# A helical minibinder against a DUF2190 domain-containing protein

How does a binder grip a surface that is mostly polar? This site on a DUF2190 domain-containing protein offered acids, amides, exposed backbone and a pair of tyrosines, spread over strands and loops. Water competes for such groups, so a helical binder has to supply well-placed partners for those it covers.

The target sequence: MAKNYYQDGNTMDWHNGTTKAVLSGQPVIVGAIIGIAQHDVAVDSDGELMMTGVFVLPKVAGETWQRGARLWLTKDGKLTSSQKDGTDDNALAGTAWITTNPNDPEGRVRLGF

The starting binder: SPYPRYYISRRVARRLFRLYRRIYRRFRDFFYRVYAGLSDFDRDRGENLLRRFKRLLRYARGDPRLYNTYRTMYLIYLDMLRFVRQV

Folding the sequences together gives this model.
């Protein structure tokens, strides 16, 4: 094992410094990437995020993605193939697990790469 | 799609809690036993694993609706095993 190996990186601890409770399965923006709340995390509480795996999340209406497309998360918590939201970057979500059509209400994303 | 994909029996949940509590105690005891000889890097690694595992264990506390919490604890347990083997 490399001397600088810290951990597998499948999960991450996270402090909910926001104003609302985060529910299990909810996407959470952490810097430039996302995680998925493993359990409910109350305001001002610590919890665990899933940082790997395939998750079903709401999709921006009208977008089409091919399997393997890079996906981001909007501030509204929806998957998009758009890296930008105006001048700001959306948080990196991962890659599309399935091809989607414009009318699909949800997509599947593999977190990370 | 209908749930309950997270359901386990109360009896199974209590058994998992006791198992993971034993894992926590064994790792804690090992970590404190070797602590003085660890680098700052490895002290930080071990403290991170111990803190997160303990928090999840307290949260889960045998609740059958929190099966996914035990699955997450398993992932951290794998990191604990690697830590024990490396140091």
């Amino acid at each position: 094992m490399a001397k600088n190996y810290y951990q597998d990186g499948n999960t991450m601890d996270w402090h909910n410094g926001t104003t609302k409770a985060v529910l299990s399965g909810q996407p959470v923006i952490v810097g430039a990437i996302i995680g998925i709340a493993q359990h409910d995390v109350a305001v001002d509480s610590d919890g665990e995020l899933m940082m790997t795996g395939v998750f079903v999340l709401p999709k921006v209406a009208g977008e089409t993605w091919q399997r393997g497309a890079r996906l981001w998360l909007t501030k509204d918590g929806k998957l998009t193939s758009s890296q930008k939201d105006g001048t700001d970057d959306n948080a990196l979500a991962g890659t599309a697990w399935i091809t989607t059509n414009p009318n699909d209400p949800e997509g599947r994303v593999r977190l990370g790469f | 799609s209908p749930y309950p994909r997270y359901y386990i029996s109360r009896r199974v949940a209590r058994r998992l809690f006791r198992l993971y509590r034993r894992i926590y105690r064994r790792f804690r005891d090992f970590f404190y036993r070797v602590y003085a000889g660890l680098s700052d890097f490895d002290r930080d690694r071990g403290e991170n694993l111990l803190r997160r595992f303990k928090r999840l264990l307290r949260y889960a506390r045998g609740d059958p609706r929190l099966y996914n919490t035990y699955r997450t604890m398993y992932l951290i347990y794998l990191d604990m095993l690697r830590f024990v083997r490396q140091v």

All structures and outcomes here were model predictions, untested by experiment.

## Asparagine in place of Asp79, leucine in place of Gln86

With these two edits to helix 3, the binder was predicted to bind far less tightly. Asp79 had hydrogen-bonded to the backbone of target Asp8, despite their like charges, and Gln86 had rested on target Met1. Removing a repulsion and giving methionine a hydrophobic neighbor sounds helpful, yet no reliable complex emerged, and the old contacts did not explain why.

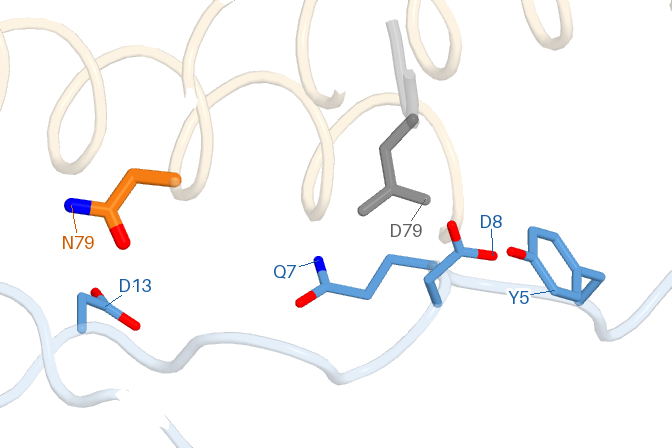
Asparagine (orange, new) in place of Asp79 (gray, old), overlaid on the earlier pose near target Tyr5, Gln7 and Asp8 (blue). Only one of the repeated predictions is pictured each time, with dashes for its possible hydrogen bonds; the text counts only contacts that most of the models share.

## Tyrosine in place of Phe41, glutamate in place of Arg55

The computed effect of these helix 2 edits on binding was strongly detrimental. Phe41 had lain against target Asn4, Tyr5 and Tyr6, and Arg55 against target Asp46. The variant's placement was uncertain, but an added hydroxyl may have fitted poorly, or the glutamate may have been repelled.

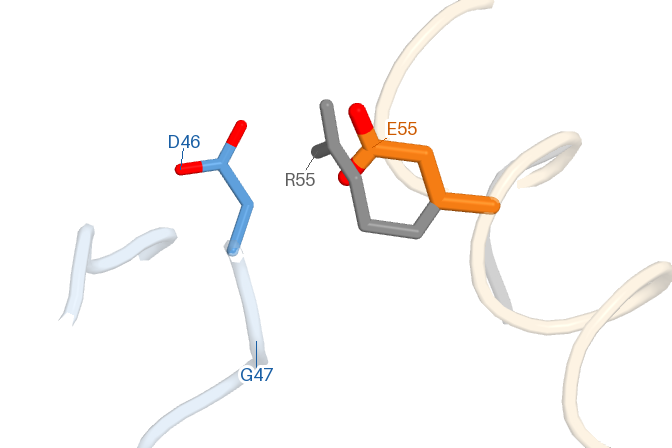
Glutamate in place of Arg55, overlaid on the earlier pose near target Asp46 and Gly47.

## Valine in place of Phe41, phenylalanine in place of Asn48

This pair greatly weakened predicted binding, leaving no dependable pose. Asn48, in helix 2, had touched target Tyr6 and hydrogen-bonded to target Gln7. Phenylalanine could not supply that bond, while valine offered less surface than Phe41. Either could have mattered.

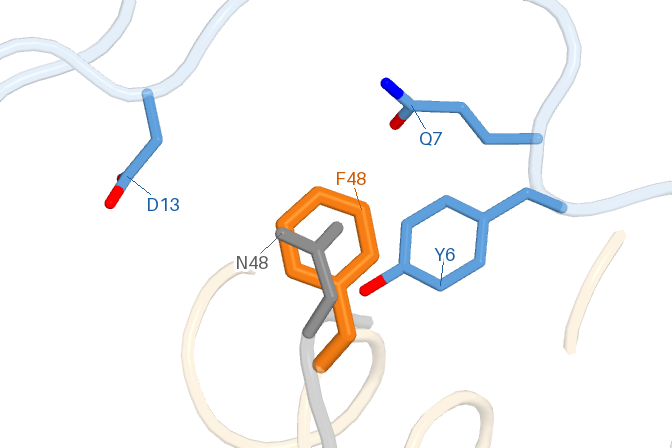
Phenylalanine in place of Asn48, with target Tyr6, Gln7 and Asp13.

## Arginine in place of Tyr35, phenylalanine in place of Leu75

For modelled binding, these edits were very harmful. Tyr35, in helix 1, had no steady target contact, and Leu75, in helix 3, only brushed target Asn10 and Thr11. Such sparse contacts could not explain losing a credible complex; perhaps the binder's own packing suffered.

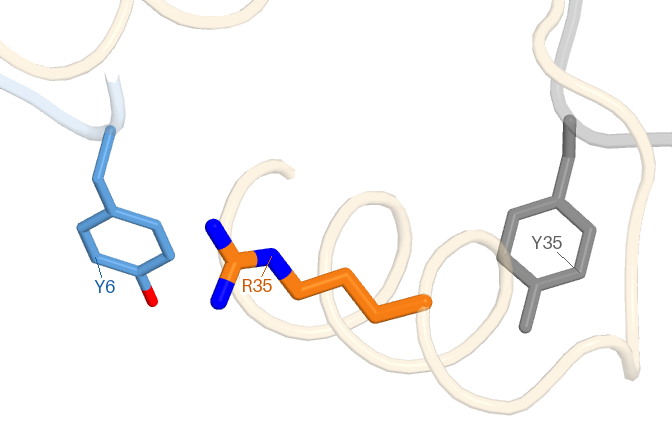
Arginine in place of Tyr35, overlaid on the earlier pose with target Tyr6.

## Threonine in place of Asn48, glutamine in place of Arg71

Under these edits, predicted affinity moved downward, and the pose became doubtful. Arg71, in helix 3, had merely grazed target Met50. Threonine, branched close to the backbone, might have replaced Asn48 poorly against target Tyr6 and Gln7.

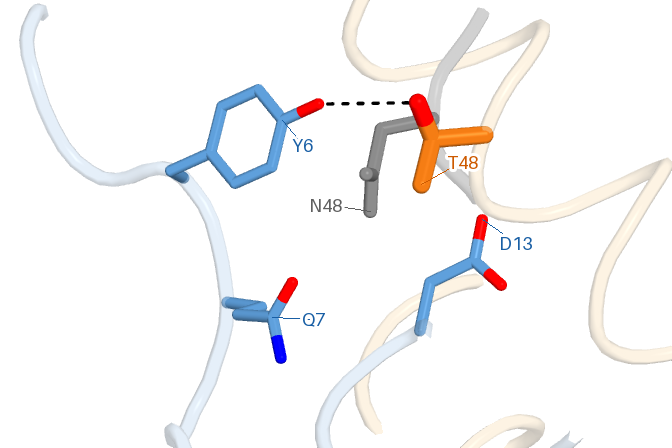
Threonine in place of Asn48, with target Tyr6, Gln7 and Asp13.

## Alanine in place of Asp44, methionine in place of Ile76

With this pair, the binder was expected to bind about as tightly. In helix 2, alanine gave up the hydrogen bond from Asp44 to target Tyr6. In helix 3, methionine settled against target Glu48, which isoleucine had scarcely reached. Binder Leu49 and Leu75 also gained packing, so gains may have offset the loss. The starting binder remained the best design so far.

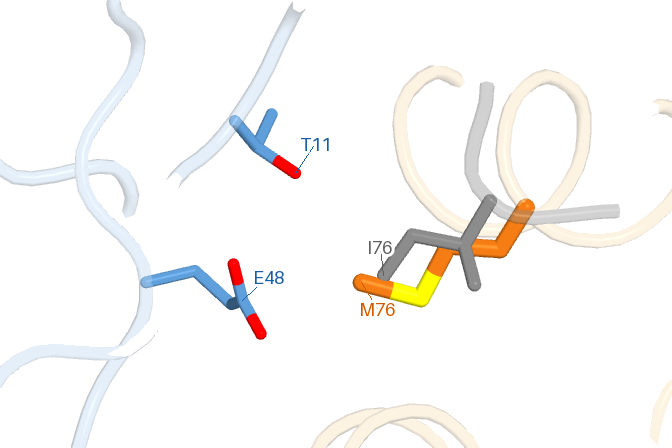
Methionine in place of Ile76, with target Thr11 and Glu48.

## Glutamine in place of Arg71, histidine in place of Ile76

The predicted effect of these edits was sharply unfavorable, with no trustworthy pose. Both original residues had been at the margins of the contact. Since methionine had been accommodated at position 76, a polar ring there was one suspect, but glutamine at 71 had already appeared in a weaker variant.

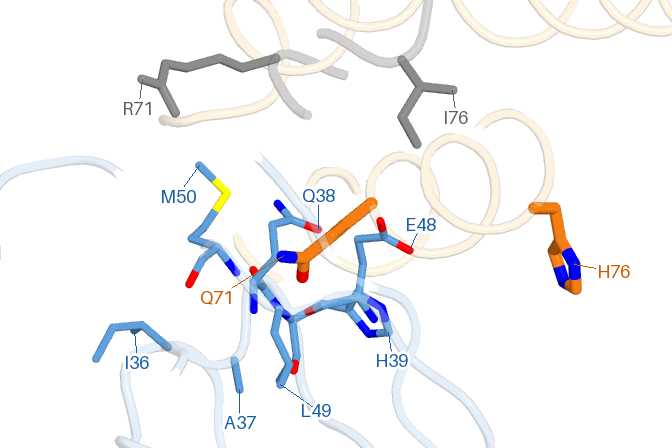
Histidine in place of Ile76 and glutamine in place of Arg71, overlaid on the earlier pose near target Gln38, Glu48 and Met50.

## Asparagine in place of Leu56, alanine in place of Arg82

These edits had essentially no effect on computed binding. In helix 2, asparagine exchanged leucine's packing on target Glu48 for hydrogen bonds to target Gln38 and Glu48. In helix 3, alanine surrendered Arg82's salt bridge to target Asp8 and its contact with target Tyr5. Binder Asn48 and Arg52 also lost hydrogen bonds, while helix 3 gained packing, suggesting an even trade. Neither edit was kept.

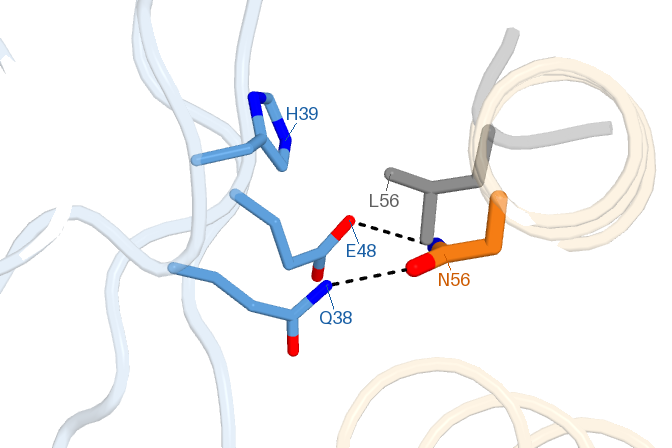
Asparagine in place of Leu56, with target Gln38, His39 and Glu48.

## Threonine in place of Asp44 and of Asn48

For predicted binding, the two threonines were harmful, and the binder could not be placed reliably. Both original residues had contacted target Tyr6. Alanine had been tolerated at 44, whereas threonine at 48 had now accompanied two declines, which pointed tentatively to Asn48.

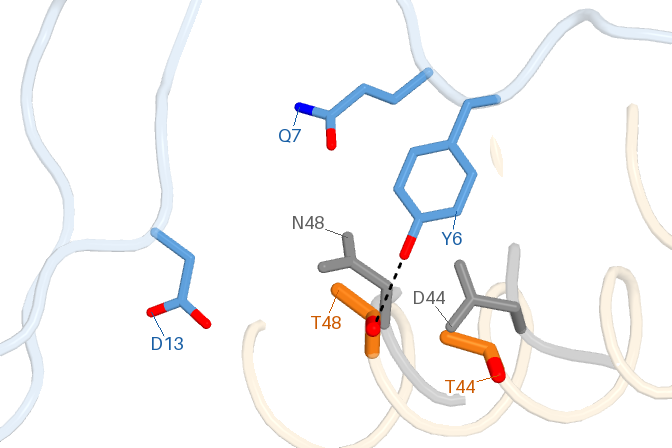
Threonines in place of Asp44 and Asn48, with target Tyr6, Gln7 and Asp13.

## Glutamine in place of Arg45, methionine in place of Ile76

Under this pair, modelled affinity fell steeply, leaving the pose unresolved. Arg45, in helix 2, had lain on target Tyr6 and hydrogen-bonded to the backbone of target Tyr5 and Tyr6. With the methionine tolerated earlier, the shorter, uncharged glutamine seemed the likelier cause.

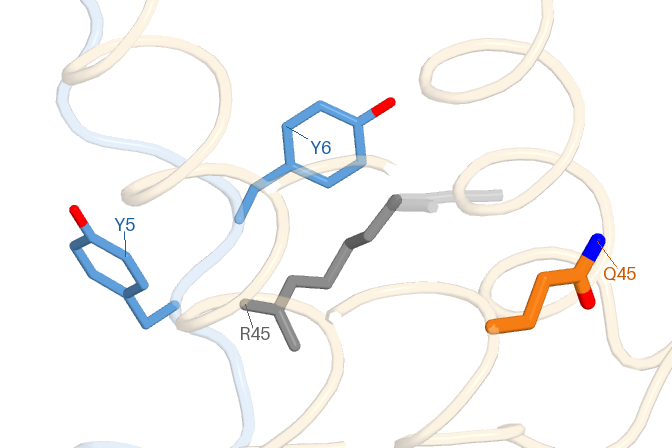
Glutamine in place of Arg45, overlaid on the earlier pose near target Tyr5 and Tyr6.

## Glutamine in place of Arg45, arginine in place of Tyr59

With these edits, the binder was predicted to bind much less tightly, again without a convincing pose. Tyr59, in helix 2, had rested on target His39, so this variant removed an aromatic contact as well as Arg45. The tyrosine's share could not be separated.

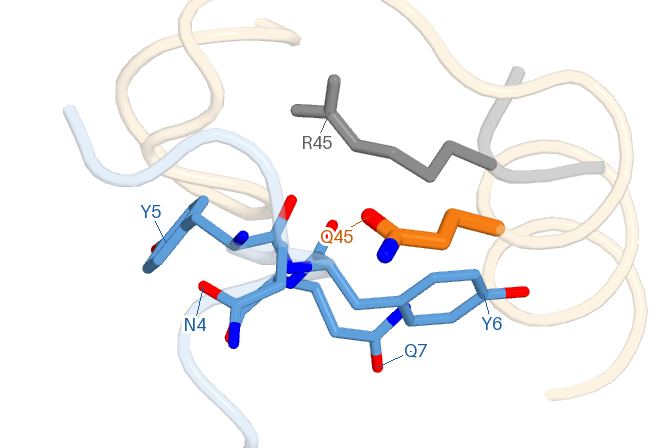
Glutamine in place of Arg45, overlaid on the earlier pose near target Asn4, Tyr5, Tyr6 and Gln7.

## Isoleucine in place of Arg45, asparagine in place of Arg55

The effect of this pair on modelled binding was detrimental, and the complex was uncertain. Two long, positive side chains had gone, one from target Tyr6 and one from target Asp46. Their reach and charge plausibly suited this acidic site.

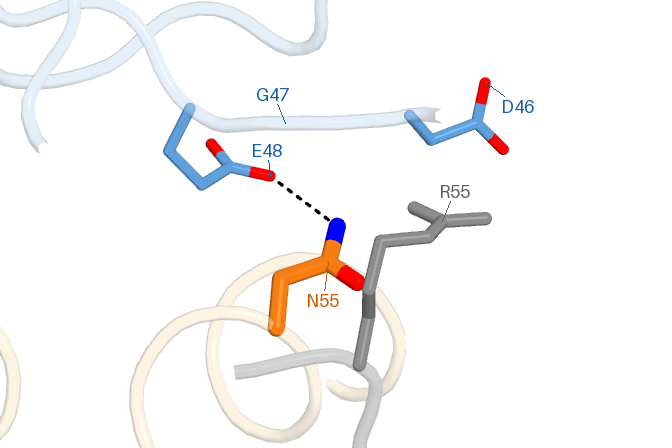
Asparagine in place of Arg55, with target Asp46, Gly47 and Glu48.

## Glutamine in place of Leu56, glutamate in place of Asp79

These edits improved predicted binding. Glutamine traded packing on target Glu48 for a hydrogen bond to target Gln38. Glutamate preserved aspartate's contacts with target Gln7 and Asp8, including the like-charge approach. Binder Ser1 and Tyr3 gained contacts around target Ser24 to Gln26, while Arg45 and Asn48 lost hydrogen bonds, so those particular bonds seemed dispensable. Neither edit could take sole credit, and both entered the best design so far.

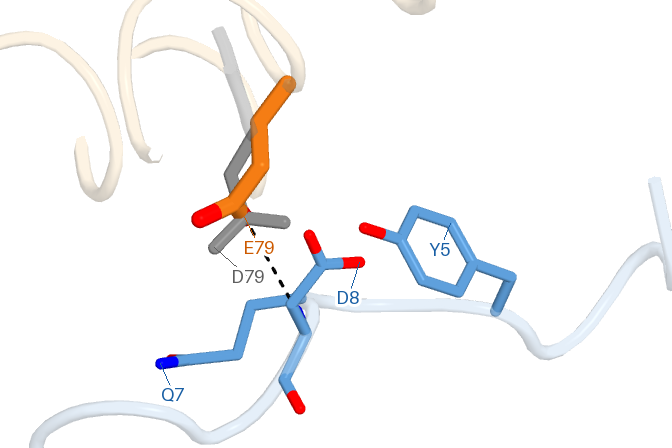
Glutamate in place of Asp79, with target Tyr5, Gln7 and Asp8.

## Phenylalanine in place of Asn48, serine in place of Arg55

For computed binding, this pair was severely harmful, with no secure pose. In the best design so far, Arg55 formed salt bridges with target Asp13 and Glu48, which serine could not replace. Phenylalanine may also have crowded target Tyr6, where Asn48 had packed.

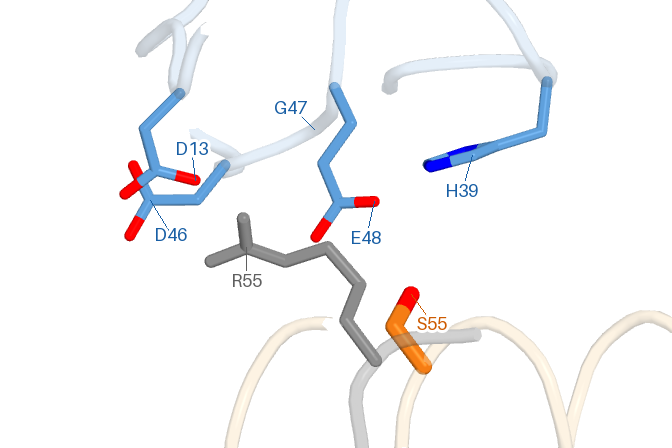
Serine in place of Arg55, with target Asp13, Asp46 and Glu48.

## Leucine in place of Gln56, alanine in place of Gly62

Under these edits, predicted affinity moved sharply upward. The restored leucine packed on target Glu48 instead of bonding to target Gln38. Hydrogen bonds returned from binder Arg45 to the target Tyr6 backbone, and from Asn48 and Arg52 to target Gln7, although Arg55 lost its bridge to target Asp13. Position 62 had no steady target contact before or after, but alanine may have steadied helix 2. Both edits joined Glu79 in the best design so far.

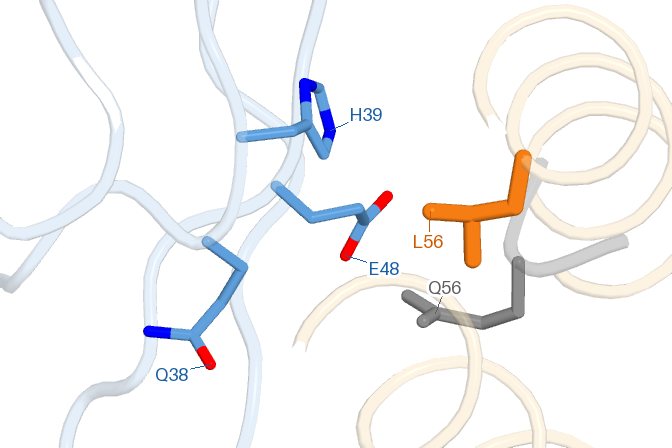
Leucine in place of Gln56, with target Gln38, His39 and Glu48.

## Methionine in place of Tyr3, asparagine in place of Arg52

With this pair, the binder was expected to bind far less tightly, and its position became unclear. Tyr3, in a loop, had covered target Leu23, Gly25, Gln26 and Pro27. Arg52, in helix 2, had hydrogen-bonded to target Gln7 and Thr11 and formed a salt bridge with target Glu48. Methionine lacked the flat ring and asparagine the reach and charge, so either loss could have been costly.

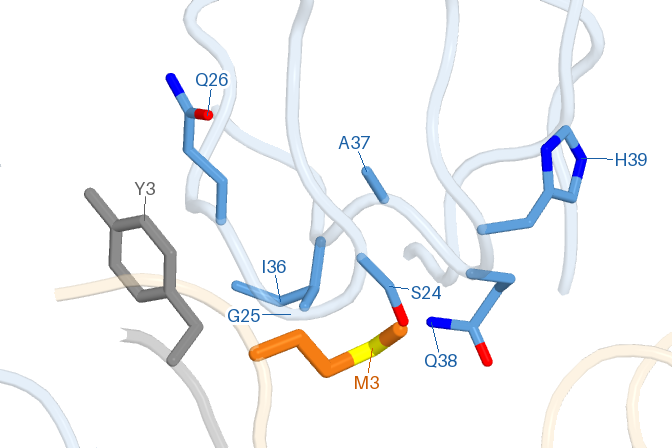
Methionine in place of Tyr3, overlaid on the earlier pose near target Ser24, Gly25 and Gln26.

## Aspartate in place of Ser1 and of Leu66

The predicted effect of these loop edits was strongly detrimental. Position 1 lost its faint contact with target Leu23 and Ser24, and position 66 exchanged packing on target His39 for a hydrogen bond to target Ser24. Binder Asp63 came close to target Asp40, and Arg55 lost its bridge to target Asp46. Lost packing and charge repulsion may have outweighed the new hydrogen bonds.

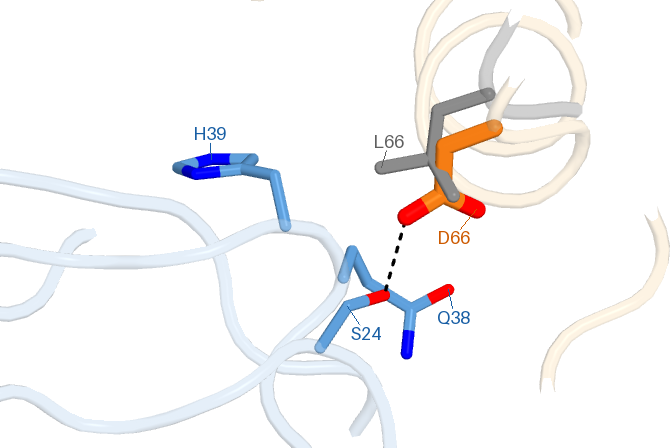
Aspartate in place of Leu66, with target Ser24, Gln38 and His39.

## What this target wants from a binder

The best design overall carried alanine in place of Gly62 and glutamate in place of Asp79, and was predicted to bind far better than the start.

Its sequence: SPYPRYYISRRVARRLFRLYRRIYRRFRDFFYRVYAGLSDFDRDRGENLLRRFKRLLRYARADPRLYNTYRTMYLIYLEMLRFVRQV

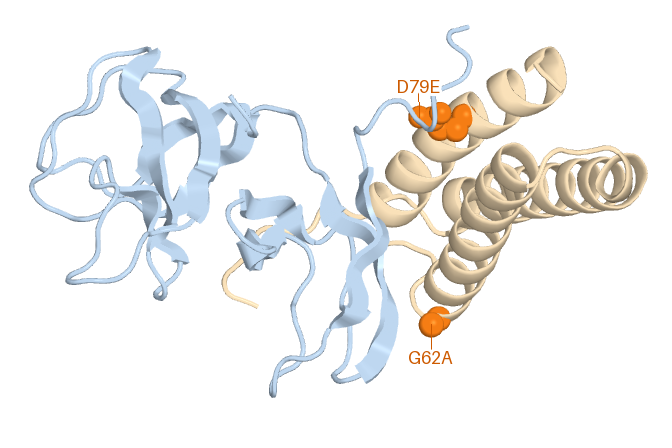
The final complex, with the target pale blue, the binder pale orange and the changed side chains as orange spheres.

Because edits came in pairs, individual preferences remained inferences. The predictions favored an interface carried by helix 2, with long, positive side chains: Arg51, Arg52 and Arg55 facing target Asp13, Glu48 and Asp46, and Arg45 lying on target Tyr6. Around the target's tyrosines they favored aromatic Phe41 and the small amide of Asn48.

They also favored nonpolar surface around that polar center: binder Tyr3 near target Pro27, Leu56 on target Glu48, and Tyr59 and Leu66 on target His39. Glu79, bonding to target Tyr5 and the Asp8 backbone, and helix-friendly Ala62 completed the preferred combination, while positions 44 and 82 appeared more forgiving.

The predictions argued against replacing the arginines at 45, 52 and 55, putting bulky or branched residues at 48, and adding acids at loop positions 1 and 66 together.